Side-chain swaps at the interface of a nanobody with TEN1

A glutamate on one strand of the target, the CST complex subunit TEN1 of Paramuricea clavata, stood out in the starting model, where an arginine, an asparagine and a tyrosine from the nanobody's CDR2 converged on it. All structures and binding outcomes described here were computed, and none was measured.

Target sequence: MASKEESEKTADVKYCQILSINEINSACLLYEDRAIRTWGKVISHDIHTQQAIVMDDAGEKLSVNTANIEPYGFTLGLYYNLIGDMVKSEKSIMTLQVRTVTCIDELDIDLFVKALELRRKFLNEKVT

Starting nanobody, numbered sequentially rather than by an antibody scheme: EVQLVESGGGLVQAGGSLRLSCAASGRGSTIYSMGWFRQAPGKERTFVARINWETGKTYYADSVKGRFTISRDNAKNTVYLQMNSLKPEDTAIYYCAALFLNRDDLLAAYWGQGTQVTVSS

Here is the predicted structure of the unmutated complex.
Amino acid sequence: MASKEESEKTADVKYCQILSINEINSACLLYEDRAIRTWGKVISHDIHTQQAIVMDDAGEKLSVNTANIEPYGFTLGLYYNLIGDMVKSEKSIMTLQVRTVTCIDELDIDLFVKALELRRKFLNEKVT
Amino acid sequence: EVQLVESGGGLVQAGGSLRLSCAASGRGSTIYSMGWFRQAPGKERTFVARINWETGKTYYADSVKGRFTISRDNAKNTVYLQMNSLKPEDTAIYYCAALFLNRDDLLAAYWGQGTQVTVSS
Repeated sequence: MASKEESEKTADVKYCQILSINEINSACLLYEDRAIRTWGKVISHDIHTQQAIVMDDAGEKLSVNTANIEPYGFTLGLYYNLIGDMVKSEKSIMTLQVRTVTCIDELDIDLFVKALELRRKFLNEKVT
Repeated sequence: EVQLVESGGGLVQAGGSLRLSCAASGRGSTIYSMGWFRQAPGKERTFVARINWETGKTYYADSVKGRFTISRDNAKNTVYLQMNSLKPEDTAIYYCAALFLNRDDLLAAYWGQGTQVTVSS
């Protein structure tokens, strides 16, 4: 089937699912090898280990592998949009291996969340 | 290194109740979140409920809200799922799932072996 070969992930994130951090943590193993778009506040970044921690306003944390984007100048405490793939490494470690990050305005987050809720309602999309 | 042991599954009539438990054991790791998934025959495994150990917040799939209650016993590293008003569509293998923080503050995910819940009409 020709469509099997036409899906190239590197330039076109066709199957990217938009999930909050709490939704990722609720079902993280179900999203292994899946493209994910999420958002949150970067609270730590270690260049030597190429890792970051992103947190939502409820205190849910997500481990992020930053190897593909380094060197990157995260400003701790700011909000970022993150696109990448959920990866399971040895010893069952689950991380979001990011391909793209963008700093976002906190006001834009409220509008984005509202738009996502409306999109899910009209498209009848289920998170779980 | 981490082990999850489920118990409490069985056969129950529709409208009945059942309580699942899952005990976590292991050293060198801190529980971050524990909860439950389920898999009906021929279906994908789906999220049911979890509790964040750090914040105490609970999260539920829409299909079980109001009927299922997740709780924990910190001293026993155990999570419980109280399932009330059971329906035949709740029939599934229920898997305990846990997220642990390792020494590097990375999250590791673990599954239990599963326990069967069968709800007869």

The first candidate carried Asp105Gly/Ala108Gln in CDR3, and predicted binding went up. Ala108 had rested against target Ser92 and Ile93; glutamine kept the Ile93 contact and reached the backbone of target Lys91 with a hydrogen bond. Position 105 only grazed the target in either form, and binder Tyr110 lost its contact with target Ser92. The new bond may have helped, but neither swap was tested alone. Both were carried forward.

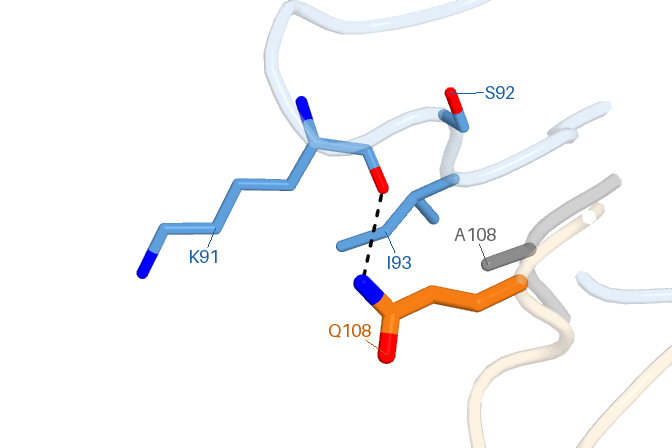
Ala108Gln beside target Lys91, Ser92 and Ile93, with the old side chain gray, the new one orange and target residues blue. Here and below, any dashes link polar atoms that lie close in one sampled model; the text goes by what most predictions agree on, which may be fewer bonds.

Against the target, the Leu99Gln form was predicted to perform worse than the running best. This CDR3 leucine lay against target Asn25 and Cys28, which glutamine scarcely reached, so the swap apparently surrendered packing without gaining a hydrogen bond.

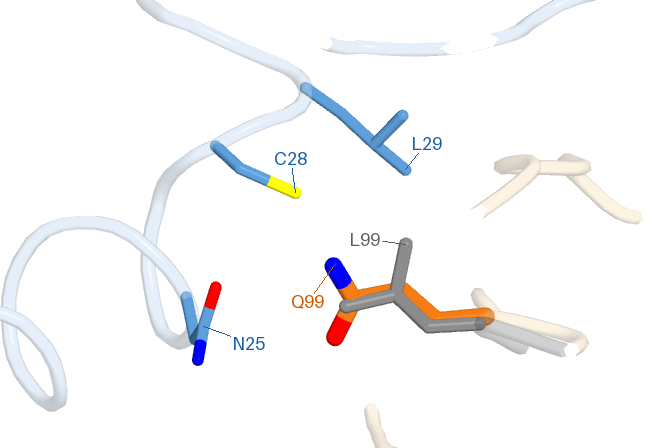
Leu99Gln with target Asn25, Cys28 and Leu29.

As for Gly105Pro, the nanobody was expected to bind about as well as before. Both residues merely brushed target Ile53 and Ser63, suggesting a peripheral position that tolerated a stiffer backbone. Glycine stayed.

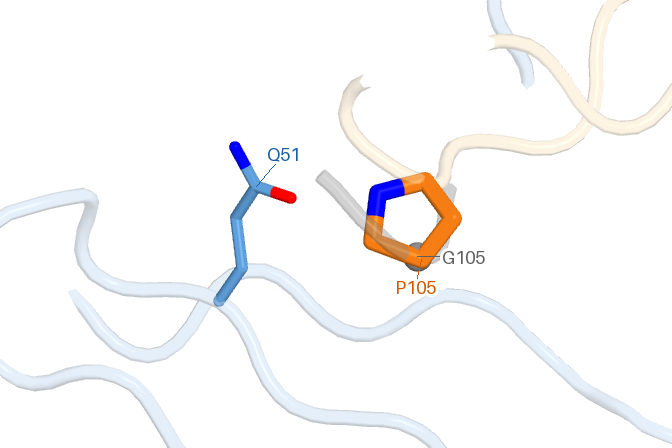
Gly105Pro near target Gln51.

With Tyr32Phe in CDR1, computed binding stayed put. Tyrosine had leaned on target Lys61 and hydrogen-bonded to its backbone. Phenylalanine lost that bond but lay against both Glu60 and Lys61 of the target, perhaps in compensation. The swap was not kept.

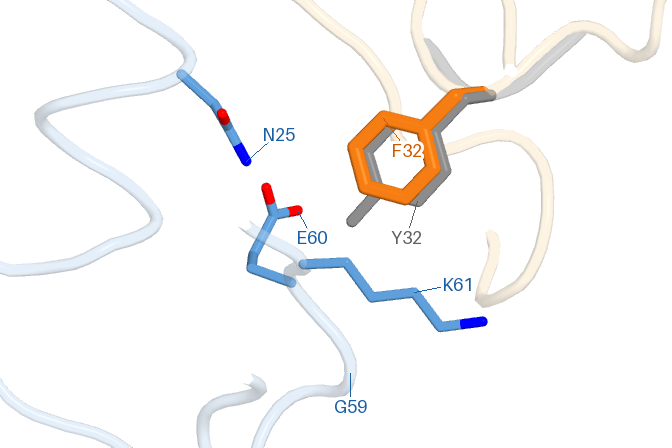
Tyr32Phe with target Asn25, Gly59, Glu60 and Lys61.

The Leu106Gln form was modelled on a par with the running best and was set aside. The CDR3 leucine had touched target Gln51 and Ile93. Glutamine hydrogen-bonded to the former and still met the latter, so a flexible polar side chain could seemingly serve both neighbours.

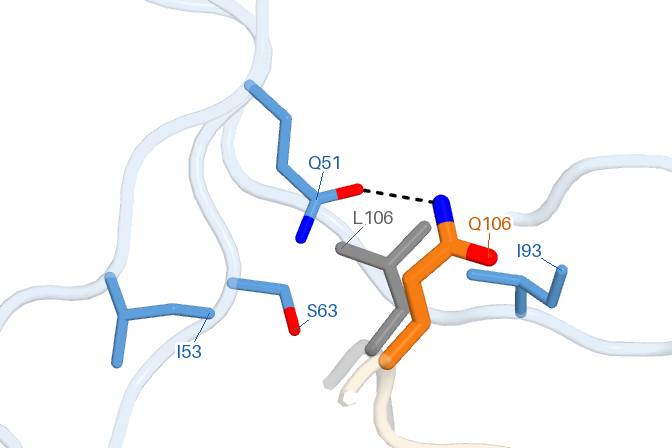
Leu106Gln among target Gln51, Ile53, Ser63 and Ile93.

As for Trp53Phe/Leu99Arg, predicted binding ended up much as before, and neither swap was retained. Position 53 in CDR2 had no lasting target contact either way. Arg99 replaced leucine's packing with a hydrogen bond to target Asn25 and contact with target Leu29, which may explain why it was tolerated where glutamine was not. Elsewhere, binder Thr55 met target Gly59, while binder Leu107 lost its backbone bond to target Met94.

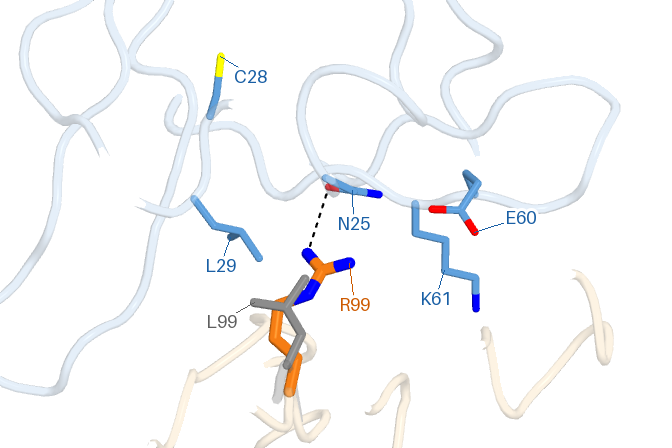
Leu99Arg with target Asn25, Cys28, Leu29, Glu60 and Lys61.

With Leu106Ile, predicted binding went down. Isoleucine kept contact with target Gln51 but lost target Ile93, although binder Ala109 gained contact with target Met94. Leucine and glutamine had both reached Ile93, so branching next to the backbone probably suited this position poorly.

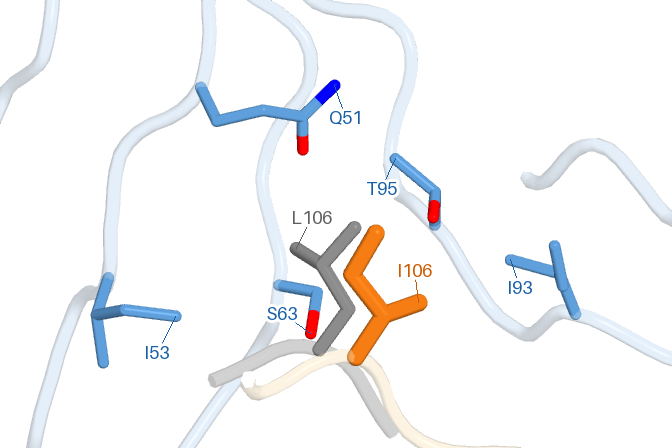
Leu106Ile among target Gln51, Ile53, Ser63, Ile93 and Thr95.

The Tyr32Val/Leu106Tyr form was predicted to perform far worse than the running best. The original residues had engaged target Lys61, Gln51 and Ile93, but this candidate could not be placed reliably on the target. There were therefore no new contacts to explain the loss or assign it to either swap.

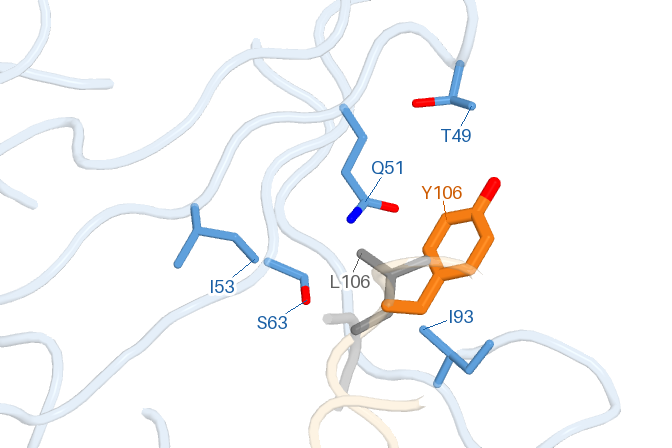
Leu106Tyr with target Thr49, Gln51, Ile53, Ser63 and Ile93.

As for Ser29Leu/Leu107Ile, the nanobody ended up binding better in the prediction, and this became the running best. Binder position 29 in CDR1 made no persistent contact before or after. In CDR3, Ile107 preserved leucine's backbone hydrogen bonds to target Ser63 and Met94, and binder Tyr110 regained target Ser92. These small differences did not clearly explain the gain.

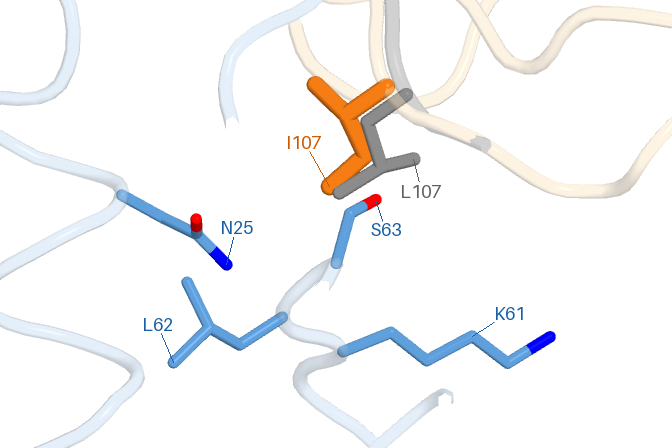
Leu107Ile with target Asn25, Lys61, Leu62 and Ser63.

With Tyr32Asp/Asn52Pro, computed binding fell sharply. Aspartate gave up tyrosine's hold on target Lys61 and brought a negative charge close to target Glu60. In CDR2, proline touched Glu60 but could not donate asparagine's hydrogen bond, and binder Tyr59 also let go of that glutamate. Repulsion and lost bonds plausibly both contributed.

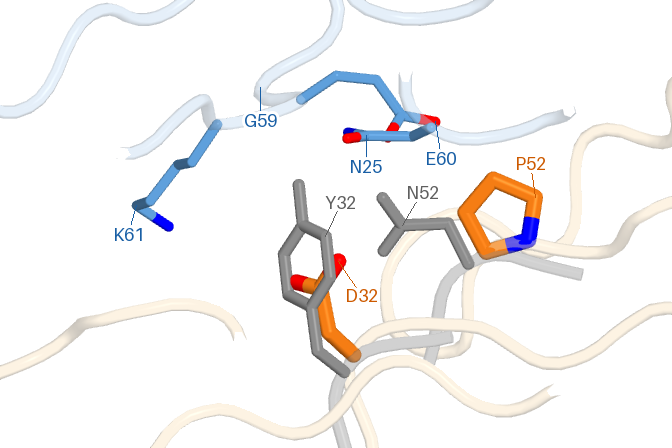
Tyr32Asp/Asn52Pro with target Asn25, Gly59, Glu60 and Lys61.

Against the target, the Tyr110Thr form was expected to do worse than the running best. The CDR3 tyrosine had rested on target Ser92, whereas threonine, presumably too short, found no stable partner.

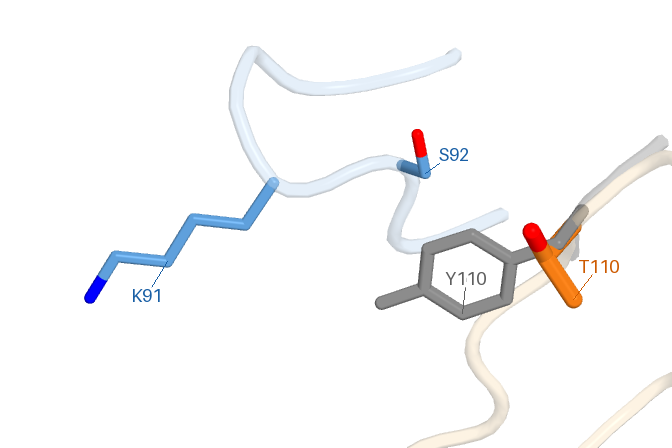
Tyr110Thr near target Lys91 and Ser92.

As for Gln108Trp/Tyr110Phe, modelled binding ended up far worse. Tryptophan still touched target Ile93 but lost the bond to target Lys91 and the contact with target Ser92. Phe110 also left Ser92 and only skimmed target Leu29, while binder Ile107 lost its backbone bond to target Ser63. Together the swaps appeared to loosen this stretch of CDR3.

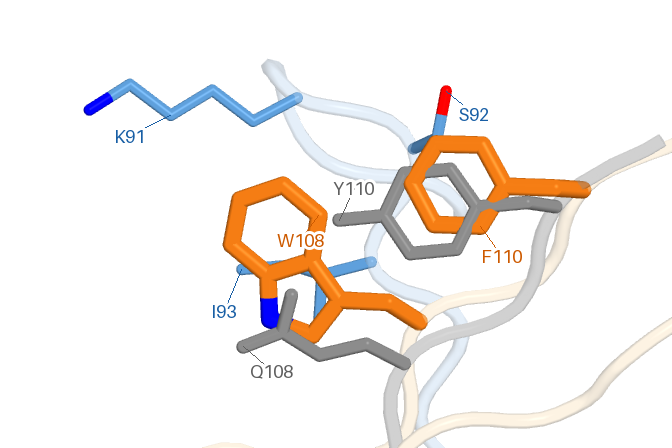
Gln108Trp/Tyr110Phe beside target Lys91, Ser92 and Ile93.

With Lys57Phe/Gly105Gln, predicted binding held level, and the running best stood. Phenylalanine in CDR2 settled against target Ala58, which lysine by then hardly reached, and position 105 remained at the fringe of target Ile53 and Ser63. The added nonpolar contact brought no evident net benefit.

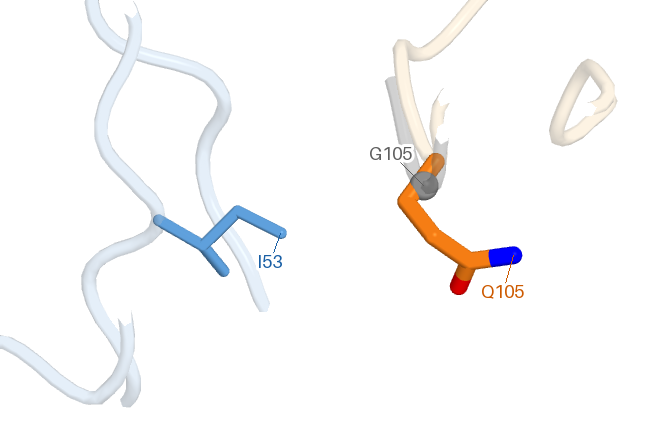
Gly105Gln near target Ile53.

The Arg50His/Gln108Asp form was computed to perform worse than the running best. Arg50 in CDR2 had formed a salt bridge with target Glu60 and hydrogen bonds with target Asn22 and Ser26; the shorter, largely neutral histidine made only glancing contacts. Asp108 bonded to target Ser92 instead of Lys91. The nanobody shifted, and its Tyr32 moved from target Lys61 to Glu60. Loss of the arginine network was a likely cause, though it was not isolated.

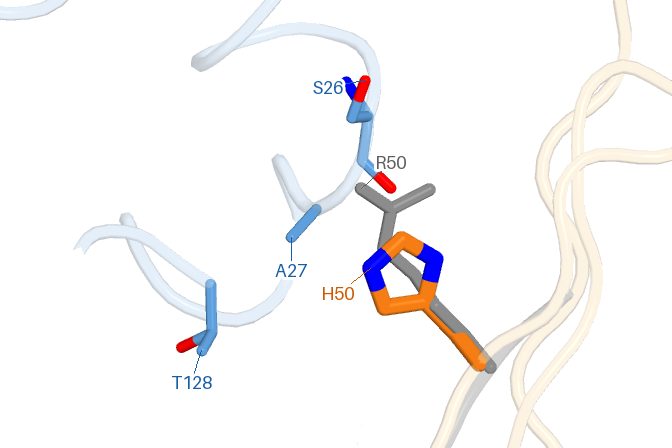
Arg50His with target Ser26, Ala27 and Thr128, the old binder laid onto the new pose.

As for Tyr32Arg, the nanobody was predicted to bind better, and the swap was kept. Arginine exchanged tyrosine's contacts with target Lys61 for a salt bridge to target Glu60. The pose shifted: binder Ser33 bonded to the backbone of target Ser26, and framework Phe37 and Phe47 gained target Leu29 and Leu30, respectively. Phe47 left Ser26, and binder Arg50 left target Asn22 and Asn25. Charge complementarity fitted the earlier results with phenylalanine and aspartate here, although the repacking may also have mattered.

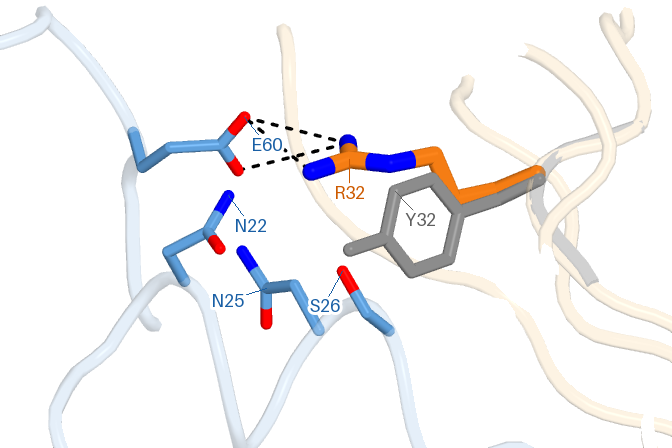
Tyr32Arg with target Asn22, Asn25, Ser26 and Glu60, the old binder laid onto the new pose.

With Ala97Ser at the base of CDR3, predicted binding stayed put, and alanine remained. Serine largely withdrew from target Leu29, which alanine had touched. Binder Ser33 lost its new bond, but among other rearrangements binder Leu99 picked up target Ala27 and Leu29, possibly offsetting the losses.

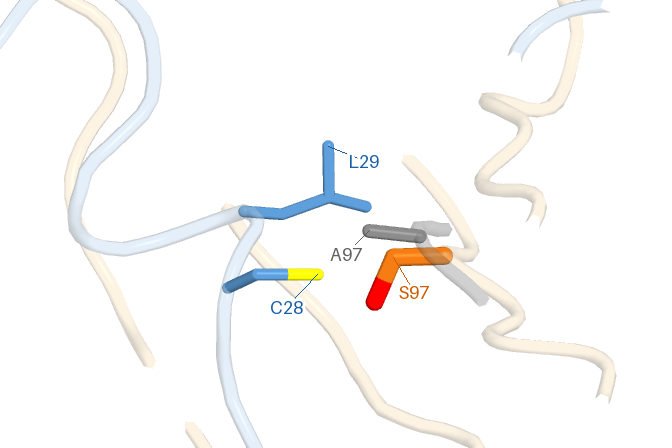
Ala97Ser beside target Cys28 and Leu29.

The best design overall carried Ser29Leu/Tyr32Arg/Asp105Gly/Leu107Ile/Ala108Gln. It was predicted to bind far better than the starting nanobody, through a confidently modelled interface.

Final sequence: EVQLVESGGGLVQAGGSLRLSCAASGRGLTIRSMGWFRQAPGKERTFVARINWETGKTYYADSVKGRFTISRDNAKNTVYLQMNSLKPEDTAIYYCAALFLNRDGLIQAYWGQGTQVTVSS

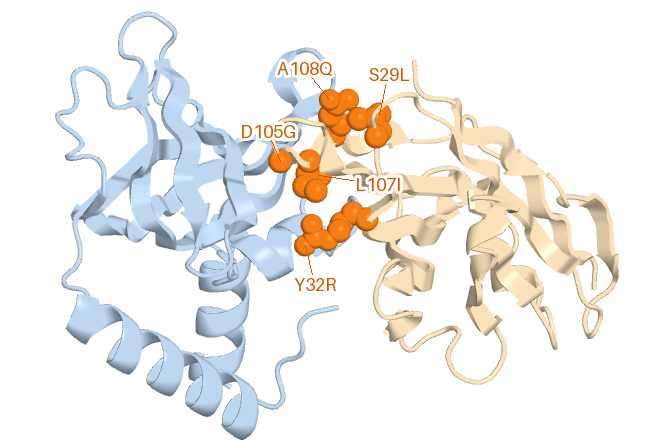
The whole final complex, with the target pale blue, the binder pale orange and side chains that differ from the start as orange spheres.

The predictions favored a binder that met target Glu60 with a positive charge at position 32 and retained Arg50, which finally bonded to the backbones of target Ser26 and Thr128. Framework aromatics Phe37, Phe47 and Trp111 covered the nonpolar patch at target Leu29 and Leu30. In CDR3, Ile107 and Ala109 paired backbone to backbone with target Met94 and Ser92. Around them, the models favored leucine at 99, leucine or glutamine at 106, a hydrogen-bonding glutamine at 108 and tyrosine at 110, while position 105 was permissive. They disfavored glutamine at 99, isoleucine at 106 and threonine at 110. On the weaker evidence of paired swaps, they also argued against placing an acid near target Glu60, removing the hydrogen-bond donors at binder positions 50 and 52, or introducing bulky aromatics at 106 and 108.